# A helical minibinder against a DUF2147 protein

The target was a DUF2147 domain-containing protein from the bacterium Terriglobus. Its site combined strands and loops, presenting valines and aromatic rings alongside polar side chains and exposed backbone.

Target sequence: MKYWIACAVLIAAPLAARAASPANAAGIWSTTGEVSGVSVVETCTFTQDADAKIAGSCLVDGKAYPTTGTVKEETVTWQHGGNYQGTDFIITYTGKLGTDGAITGTMGVDPFNVDGSFTSKKAAK

Starting binder, 67 residues: SNKEEIKEIIKEIIKIAMKELLAFVKEQKKRKGERSKEEEEKDKEIRKAMFRFILLAMKELEKLENQ

Folding the sequences together gives this model.
């Protein structure tokens, strides 16, 4: 008798979908963009850990720069340094991963306070 | 050689342009909150033009180093 109420239950998993999973940004990315009307290109190799942290490097003009970043939902952010004749600067990329698999967004260059735009596409393996 | 002299001149021009852009950015930070939206947009266009010059000069230097 006491088993009669059986199955009612709660299967209502609150969908962790509510808290939408981070996108997967791991892989090799070919980036093209523009800063102040000048074309820029780089190739980045990313890993992504369980905390949605990005690590890797970006190759720019034959030089590799250590790169770090984060992913939140479809937003992918990464940064790496640069140096010219003793002047250090940081380039920060903020974009969204679209359903086409490309990341599109903006970049900023500190301390010069200029910005640009970019598109990154996953390189075929 | 003349090629090496030209490269050194371009390097110096880039250094000067970077210093001028940094000084311009610092001046804007001192006046933050005093500038209208129109002034901010004008300053942004000037920063873009100055940085464009720097990038183009760097590309020219790279071209000369590859000759």
């Amino acid at each position: 008798m006491k088993y009669w109420i059986a199955c009612a239950v709660l299967i209502a998993a609150p969908l962790a979908a509510r808290a939408a999973s981070p996108a997967n940004a791991a892989g090799i990315w070919s980036t093209t963009g523009e800063v102040s009307g000048v074309s820029v290109v780089e190739t980045c190799t990313f890993t992504q850990d369980a905390d949605a942290k990005i690590a890797g490097s970006c190759l720019v003009d034959g030089k590799a720069y250590p790169t770090t970043g984060t992913v939140k939902e479809e937003t992918v952010t990464w940064q790496h340094g640069g140096n010219y004749q003793g002047t250090d600067f940081i380039i920060t990329y903020t974009g969204k991963l679209g359903t086409d698999g490309a990341i599109t967004g903006t970049m900023g260059v500190d301390p010069f306070n200029v910005d640009g735009s970019f598109t990154s596409k996953k390189a075929a393996k | 050689s003349n090629k090496e002299e030209i490269k050194e001149i371009i390097k110096e021009i880039i250094k000067i342009a970077m210093k001028e852009l940094l000084a311009f950015v610092k001046e804007q930070k001192k006046r933050k909150g005093e500038r209208s939206k129109e002034e901010e947009e004008k300053d942004k266009e000037i920063r873009k033009a100055m940085f464009r010059f720097i990038l183009l000069a760097m590309k020219e230097l790279e071209k000369l180093e590859n000759q």

Two binder helices formed the starting interface. Helix 1 lay against target residues including Tyr84, Pro111 and Phe112, while helix 2 covered target Val35, Val38, Val109 and Val114. Every structure described here was a model, and the effects on binding were computed without experimental testing.

Each trial altered the best binder so far, called the current lead, and was compared with it.

## The helix faces around target Tyr84 and Phe112

Trial 1 combined I14F and R47N. Binder Ile14 had rested on target Tyr84, and binder Arg47 had hydrogen-bonded to the backbone of target Asn113. Predicted affinity decreased sharply, and the complex could not be modeled reliably. Added bulk at 14 or lost reach at 47 could have been responsible.

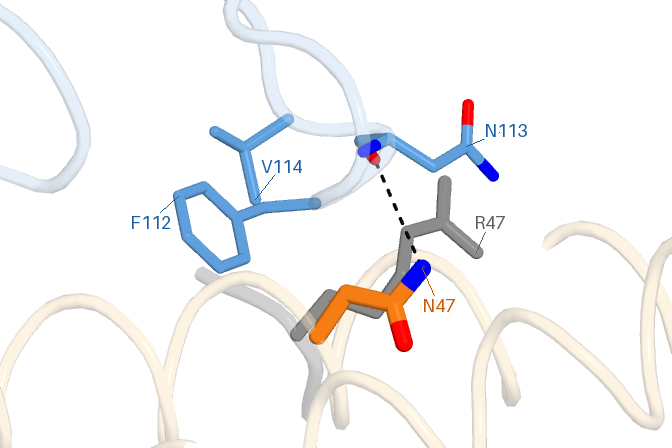
R47N is shown beside target Phe112, Asn113 and Val114, with the old side chain gray, the new one orange and target residues blue. Here and below, any dashes link polar atoms that lie close in one sampled model; the text follows the consensus of the predictions, so the two can differ.

Trial 2 paired M18Y with R47T, replacing the same arginine and a methionine that touched target Tyr84, Thr87 and Phe112. The variant greatly underperformed in silico. Its placement was uncertain, perhaps because a rigid ring fitted less easily than methionine, or because threonine fell short of the target backbone.

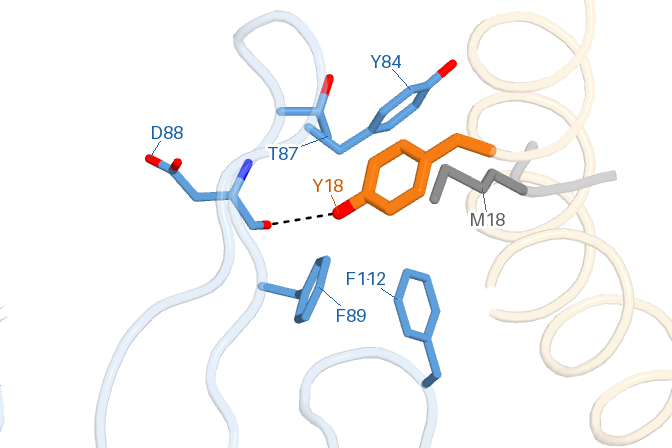
M18Y is shown with target Tyr84, Thr87, Asp88, Phe89 and Phe112.

In trial 3, F51D replaced a ring nestled among target Val35, Val109, Phe112 and Val114. The change was predicted to be strongly deleterious, and no dependable binding geometry emerged. Aspartate probably left this nonpolar hollow unfilled while introducing a charge that was costly to bury.

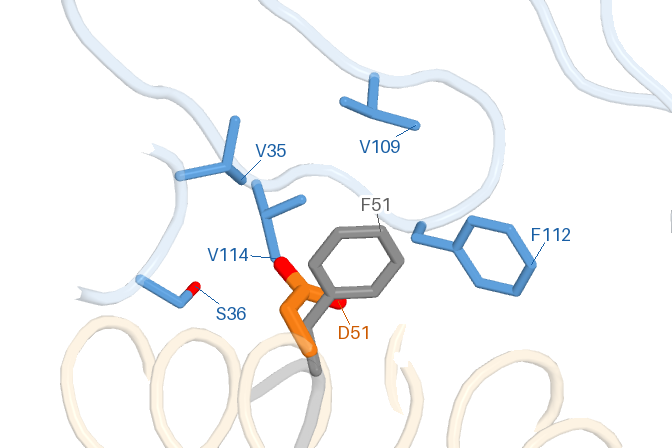
F51D is laid onto the earlier design's pose, among target Val35, Ser36, Val109, Phe112 and Val114.

Trial 4 made L21S, at a helix 1 leucine that leaned on target Phe112. Predicted affinity increased, and the variant became the current lead. Binder Ser21 still touched the same ring, so the contacts alone did not explain the gain. A smaller side chain may have let the target loop settle more comfortably.

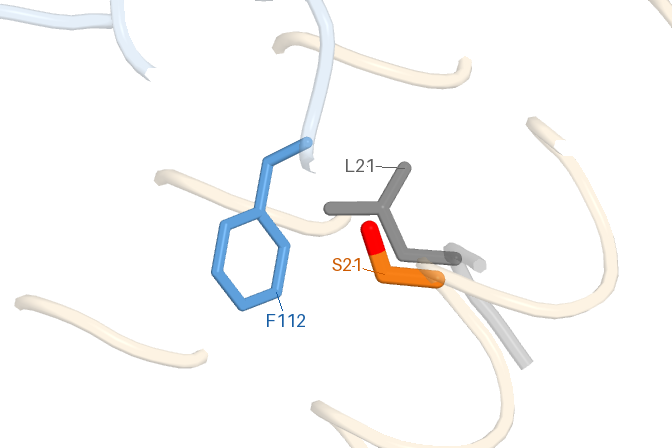
L21S is shown against target Phe112.

Trial 5 introduced M18L and V25F. Binder Met18 had spanned target Tyr84, Thr87 and Phe112, while binder Val25 had met target Phe112 and Asn113. A large decrease in predicted affinity followed. The new leucine lost target Thr87, and the phenylalanine exchanged target Phe112 for Pro111. Either shift could have loosened the fit of helix 1.

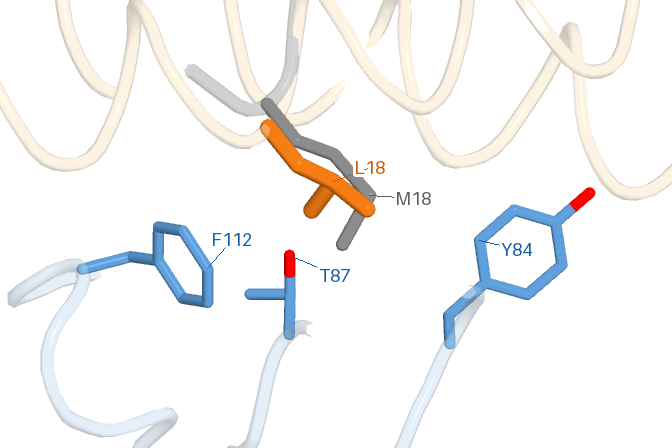
M18L is shown with target Tyr84, Thr87 and Phe112.

## The target's exposed backbone and neighboring side chains

Trial 6 tested R52K with L56F. Binder Arg52 had hydrogen-bonded to the backbone of target Ser36 and Gly37, and both old side chains had touched target Val38. The pair underperformed in silico. Lysine kept the valine contact without the hydrogen bonds, and phenylalanine found no stable partner, so either loss may have mattered.

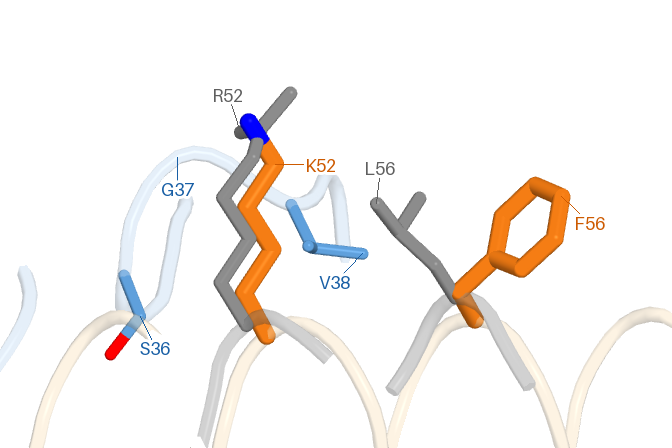
R52K and L56F appear beside target Ser36, Gly37 and Val38.

In trial 7, L22R replaced a leucine lying against target Pro111 and Phe112, and L61M replaced one that grazed target Tyr84. Predicted affinity decreased steeply. Binder Arg22 gained a hydrogen bond to the backbone of target Asp88 but left Phe112, while binder Met61 remained peripheral. Binder Met18, Lys48 and Leu56 also lost their respective interactions with target Tyr84, Ser36 and Val38, losses that apparently outweighed the new bond.

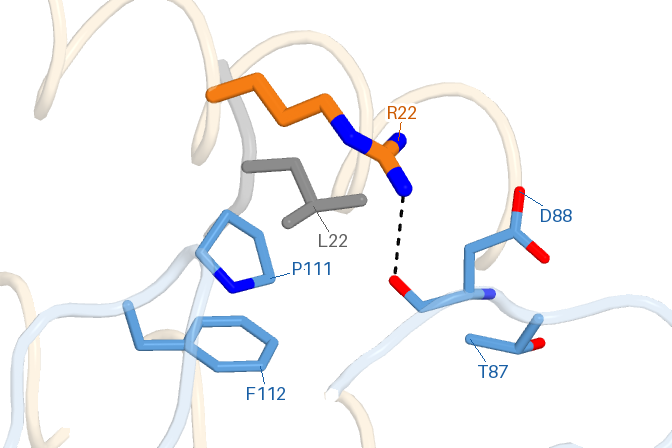
L22R is shown with target Thr87, Asp88, Pro111 and Phe112.

Trial 8 made R52Y alone, removing the arginine bonded to target Ser36 and Gly37. The variant underperformed in silico by a wide margin. Tyrosine lay against target Ser36 and Val38 without those bonds. Binder Leu56 lost target Val38, although binder Lys11 gained target Gln85. Ring packing seemed a poor substitute for arginine's hydrogen-bond donors.

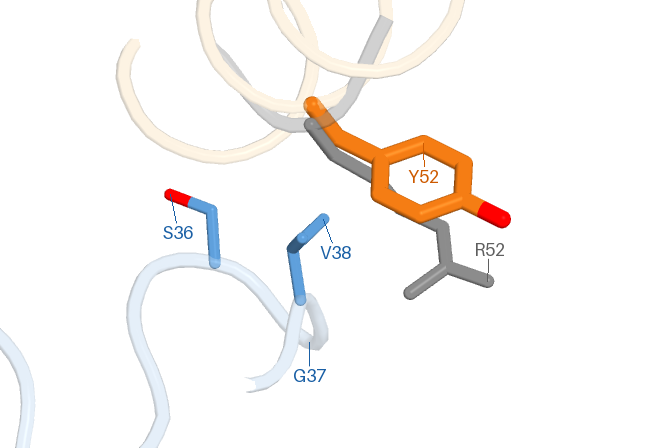
R52Y appears beside target Ser36, Gly37 and Val38.

Trial 9 joined K15R, at a lysine that brushed target Gln85, with M58L, at a methionine resting on target Tyr84. The combination was predicted to be neutral and was not carried forward. Both contacts persisted, as might be expected of conservative changes, although binder Met18 lost target Thr87.

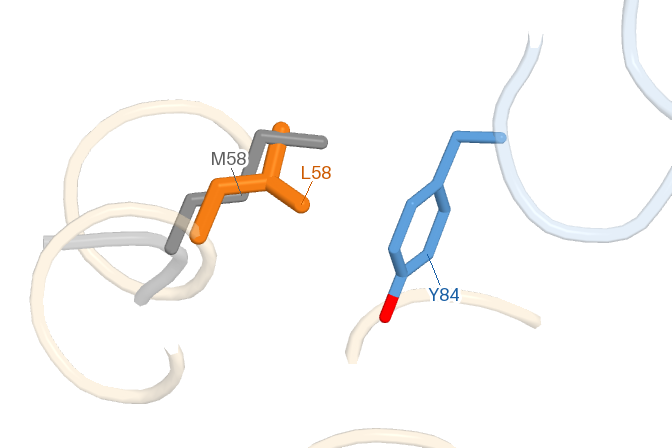
M58L is shown against target Tyr84.

Trial 10 combined I14A and F51S, shortening side chains that had covered target Tyr84 and the hollow beside target Phe112, respectively. Predicted affinity decreased greatly, and the binder could not be placed with confidence. Loss of nonpolar surface was the likely cause, though the two contributions could not be separated.

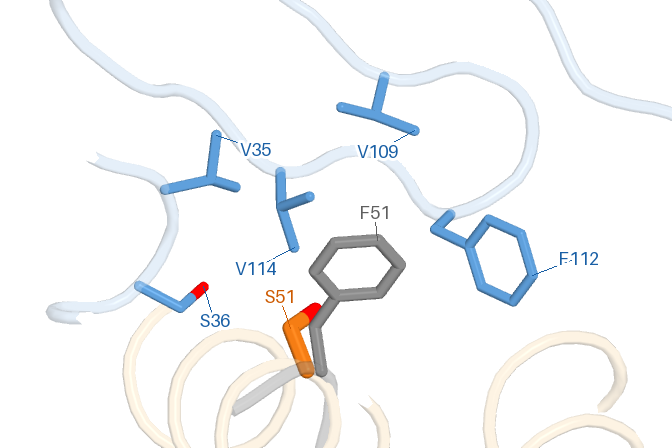
F51S is laid onto the earlier design's pose, among target Val35, Ser36, Val109, Phe112 and Val114.

Trial 11 made K15S and R47Q, changing the lysine near target Gln85 and the arginine bonded to target Asn113. Predicted affinity was essentially unchanged, and the current lead stood. Binder Ser15 stayed peripheral, binder Gln47 bonded to the backbone of target Phe112, and binder Lys48 lost its backbone bond to target Ser36. Glutamine may have compensated by holding the same stretch of target at another point.

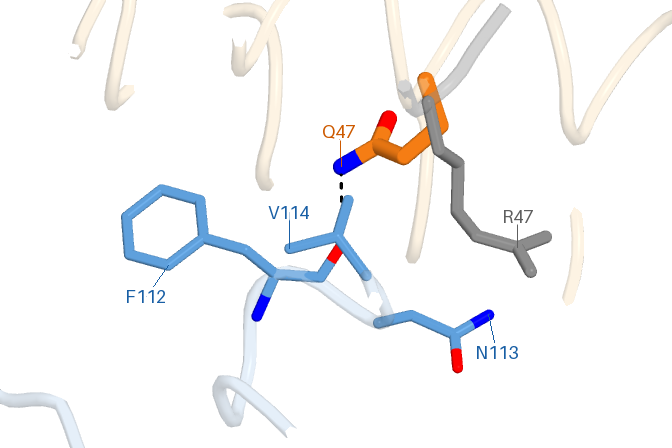
R47Q is shown with target Phe112, Asn113 and Val114.

In trial 12, R47N and R52F replaced the arginines that reached the target backbone at Asn113 and at Ser36 and Gly37. Together they were predicted to be highly deleterious. Binder Asn47 only skimmed the target, binder Phe52 rested on target Ser36 and Val38, and binder Leu56 lost that valine. The missing hydrogen bonds offered a plausible explanation.

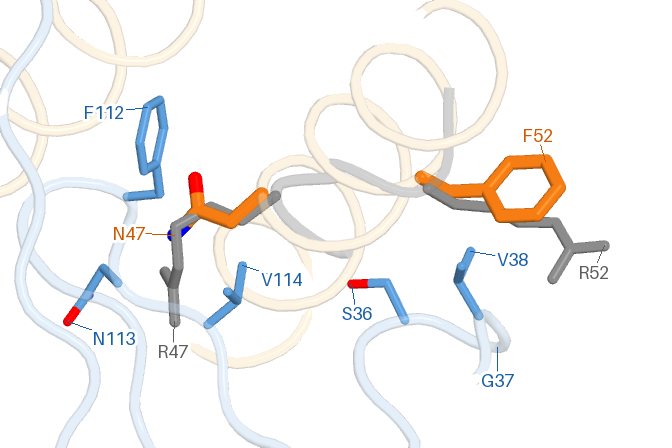
R52F and R47N appear with target Ser36 to Val38 and Phe112 to Val114.

Trial 13 brought together M18W and I54L. The methionine had contacted target Tyr84, Thr87 and Phe112, whereas the isoleucine had scarcely reached Phe112. The variant markedly underperformed in silico. Yet tryptophan kept methionine's partners and added target Phe89, and leucine engaged target Phe112 more fully. The contacts did not account for this result.

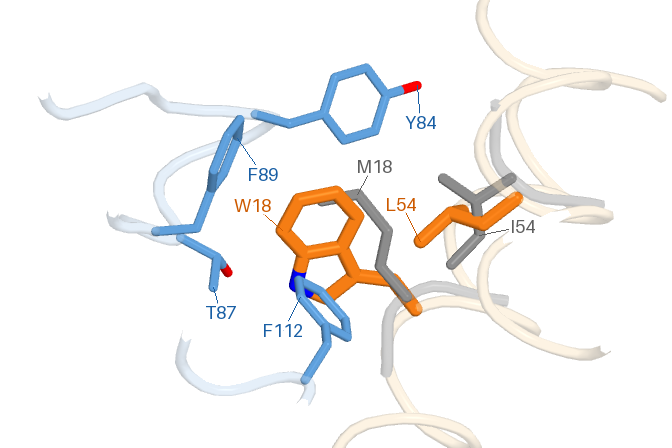
M18W and I54L are shown with target Tyr84, Thr87, Phe89 and Phe112.

Trial 14 tested R52L, at the arginine spanning target Ser36, Gly37 and Val38. Predicted affinity decreased sharply, leaving no reliable model of the complex. Leucine's side chain offered no hydrogen-bond donor, which, with the earlier replacements, suggested a need for arginine's reach and guanidinium group.

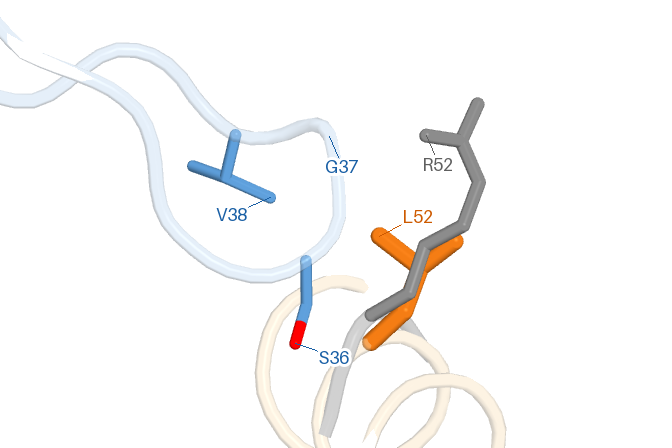
R52L appears beside target Ser36, Gly37 and Val38.

Trial 15 paired K15S with R47W, at the residues that had grazed target Gln85 and bonded to target Asn113. The pair was predicted to be severely deleterious, and the binding orientation was unresolved. Because this variant differed from that of trial 11 only at position 47, tryptophan was the likely cause, perhaps being too bulky to fit against the target backbone.

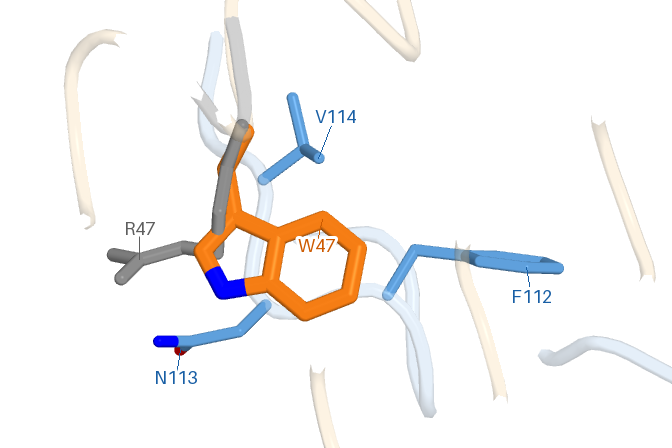
R47W is shown with target Phe112, Asn113 and Val114.

## The nonpolar center and its rim

Trial 16 combined F51Y, in the hollow lined by target Val35, Val109, Phe112 and Val114, with M58F, at the methionine on target Tyr84. Predicted affinity decreased. Both new rings kept the old partners, leaving the cause unclear. Burying the tyrosine hydroxyl may have carried a cost, but this trial did not isolate it.

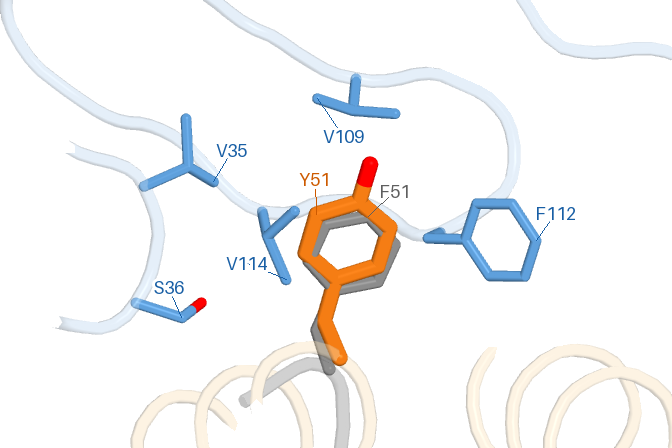
F51Y is shown among target Val35, Ser36, Val109, Phe112 and Val114.

In trial 17, F51W enlarged the ring in that hollow, and L55K replaced a leucine covering target Val35 and Val38. The variant heavily underperformed in silico. Tryptophan retained the ring's partners, but lysine lost target Val35. Binder Leu56 lost target Val38, and binder Lys48 touched target Ser36 without its former hydrogen bond. Crowding, or a charge beside the valines, may have displaced helix 2.

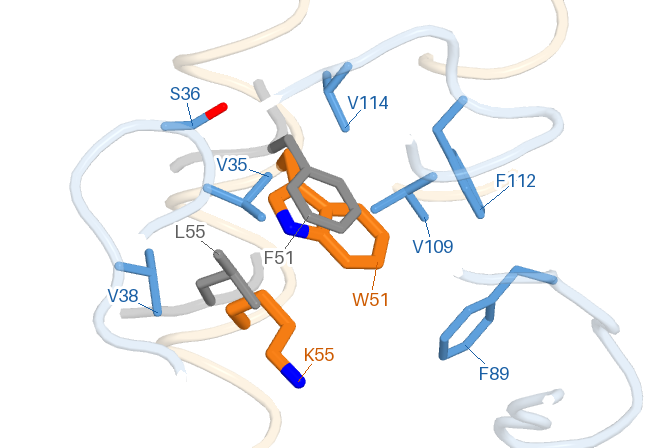
F51W and L55K appear with target Val35, Ser36, Val38, Phe89, Val109, Phe112 and Val114.

Trial 18 made S21Y, at the serine adjoining target Phe112. The change was predicted to be strongly deleterious, and no trustworthy arrangement of the complex was found. With serine ahead of leucine and tyrosine far behind serine, space at this position appeared to be limited.

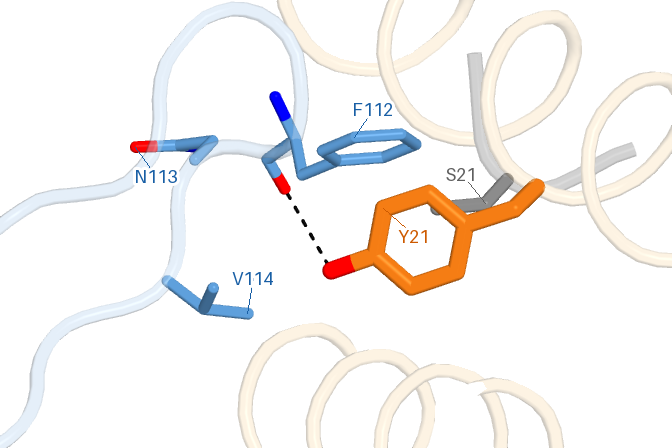
S21Y is shown with target Phe112, Asn113 and Val114.

Trial 19 coupled M58F with E62H. Binder Met58 had rested on target Tyr84, and binder Glu62 had held its negative charge near target Asp61. The variant outperformed the current lead in silico and replaced it. Phenylalanine kept the tyrosine contact, and histidine settled against the aspartate. Target Gln85 also gained a backbone hydrogen bond with binder Lys11 and a contact with binder Lys15. Relief of charge repulsion and aromatic packing could both have helped. Neither change was tested alone, and M58F had also been part of the less favorable pair in trial 16.

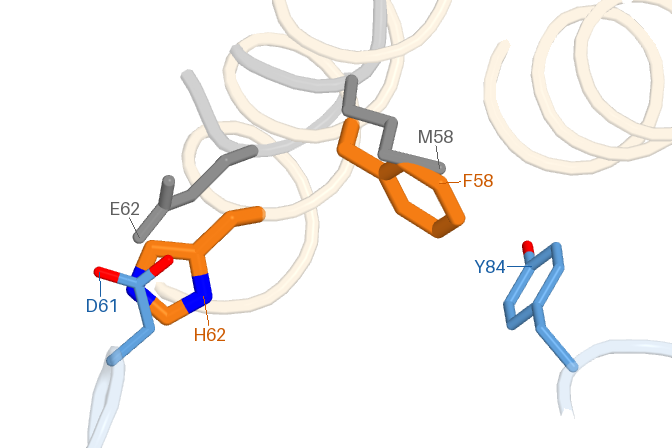
E62H and M58F are shown with target Asp61 and Tyr84.

## The interface as a whole

The best design was that of trial 19, which carried L21S, M58F and E62H and far outperformed the starting binder in silico. Its interface was modeled with confidence.

Final binder sequence: SNKEEIKEIIKEIIKIAMKESLAFVKEQKKRKGERSKEEEEKDKEIRKAMFRFILLAFKELHKLENQ

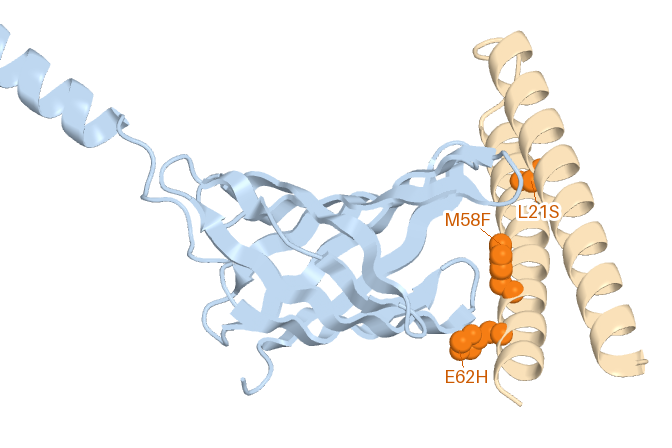
The final complex is shown with the target pale blue, the binder pale orange and the side chains that differ from the start as orange spheres.

The predictions favored a closely fitted nonpolar center bordered by hydrogen bonds to the target backbone. The clearest preferences were for binder Phe51, among target Val35, Val109, Phe112 and Val114, and binder Arg52, at the backbone of target Ser36. Binder position 47 appeared to need a long, flexible hydrogen-bond donor, either arginine or glutamine, while position 21 did best with a small serine beside target Phe112.

Around these, the models favored keeping binder Ile14, Met18, Leu22, Val25, Leu55 and Leu56 as nonpolar contacts, although all were changed only in pairs. Binder position 58 accepted several hydrophobic side chains against target Tyr84, and the preferred combination placed phenylalanine there with histidine at 62, in place of an acid facing target Asp61. Peripheral binder position 15 tolerated arginine or serine.

The predictions argued against charge in the central hollow, a large ring at binder positions 21 or 47, and exchanging backbone hydrogen bonds for nonpolar packing. They favored side chains matched to the local space and polarity of the target, even over some that touched more of it.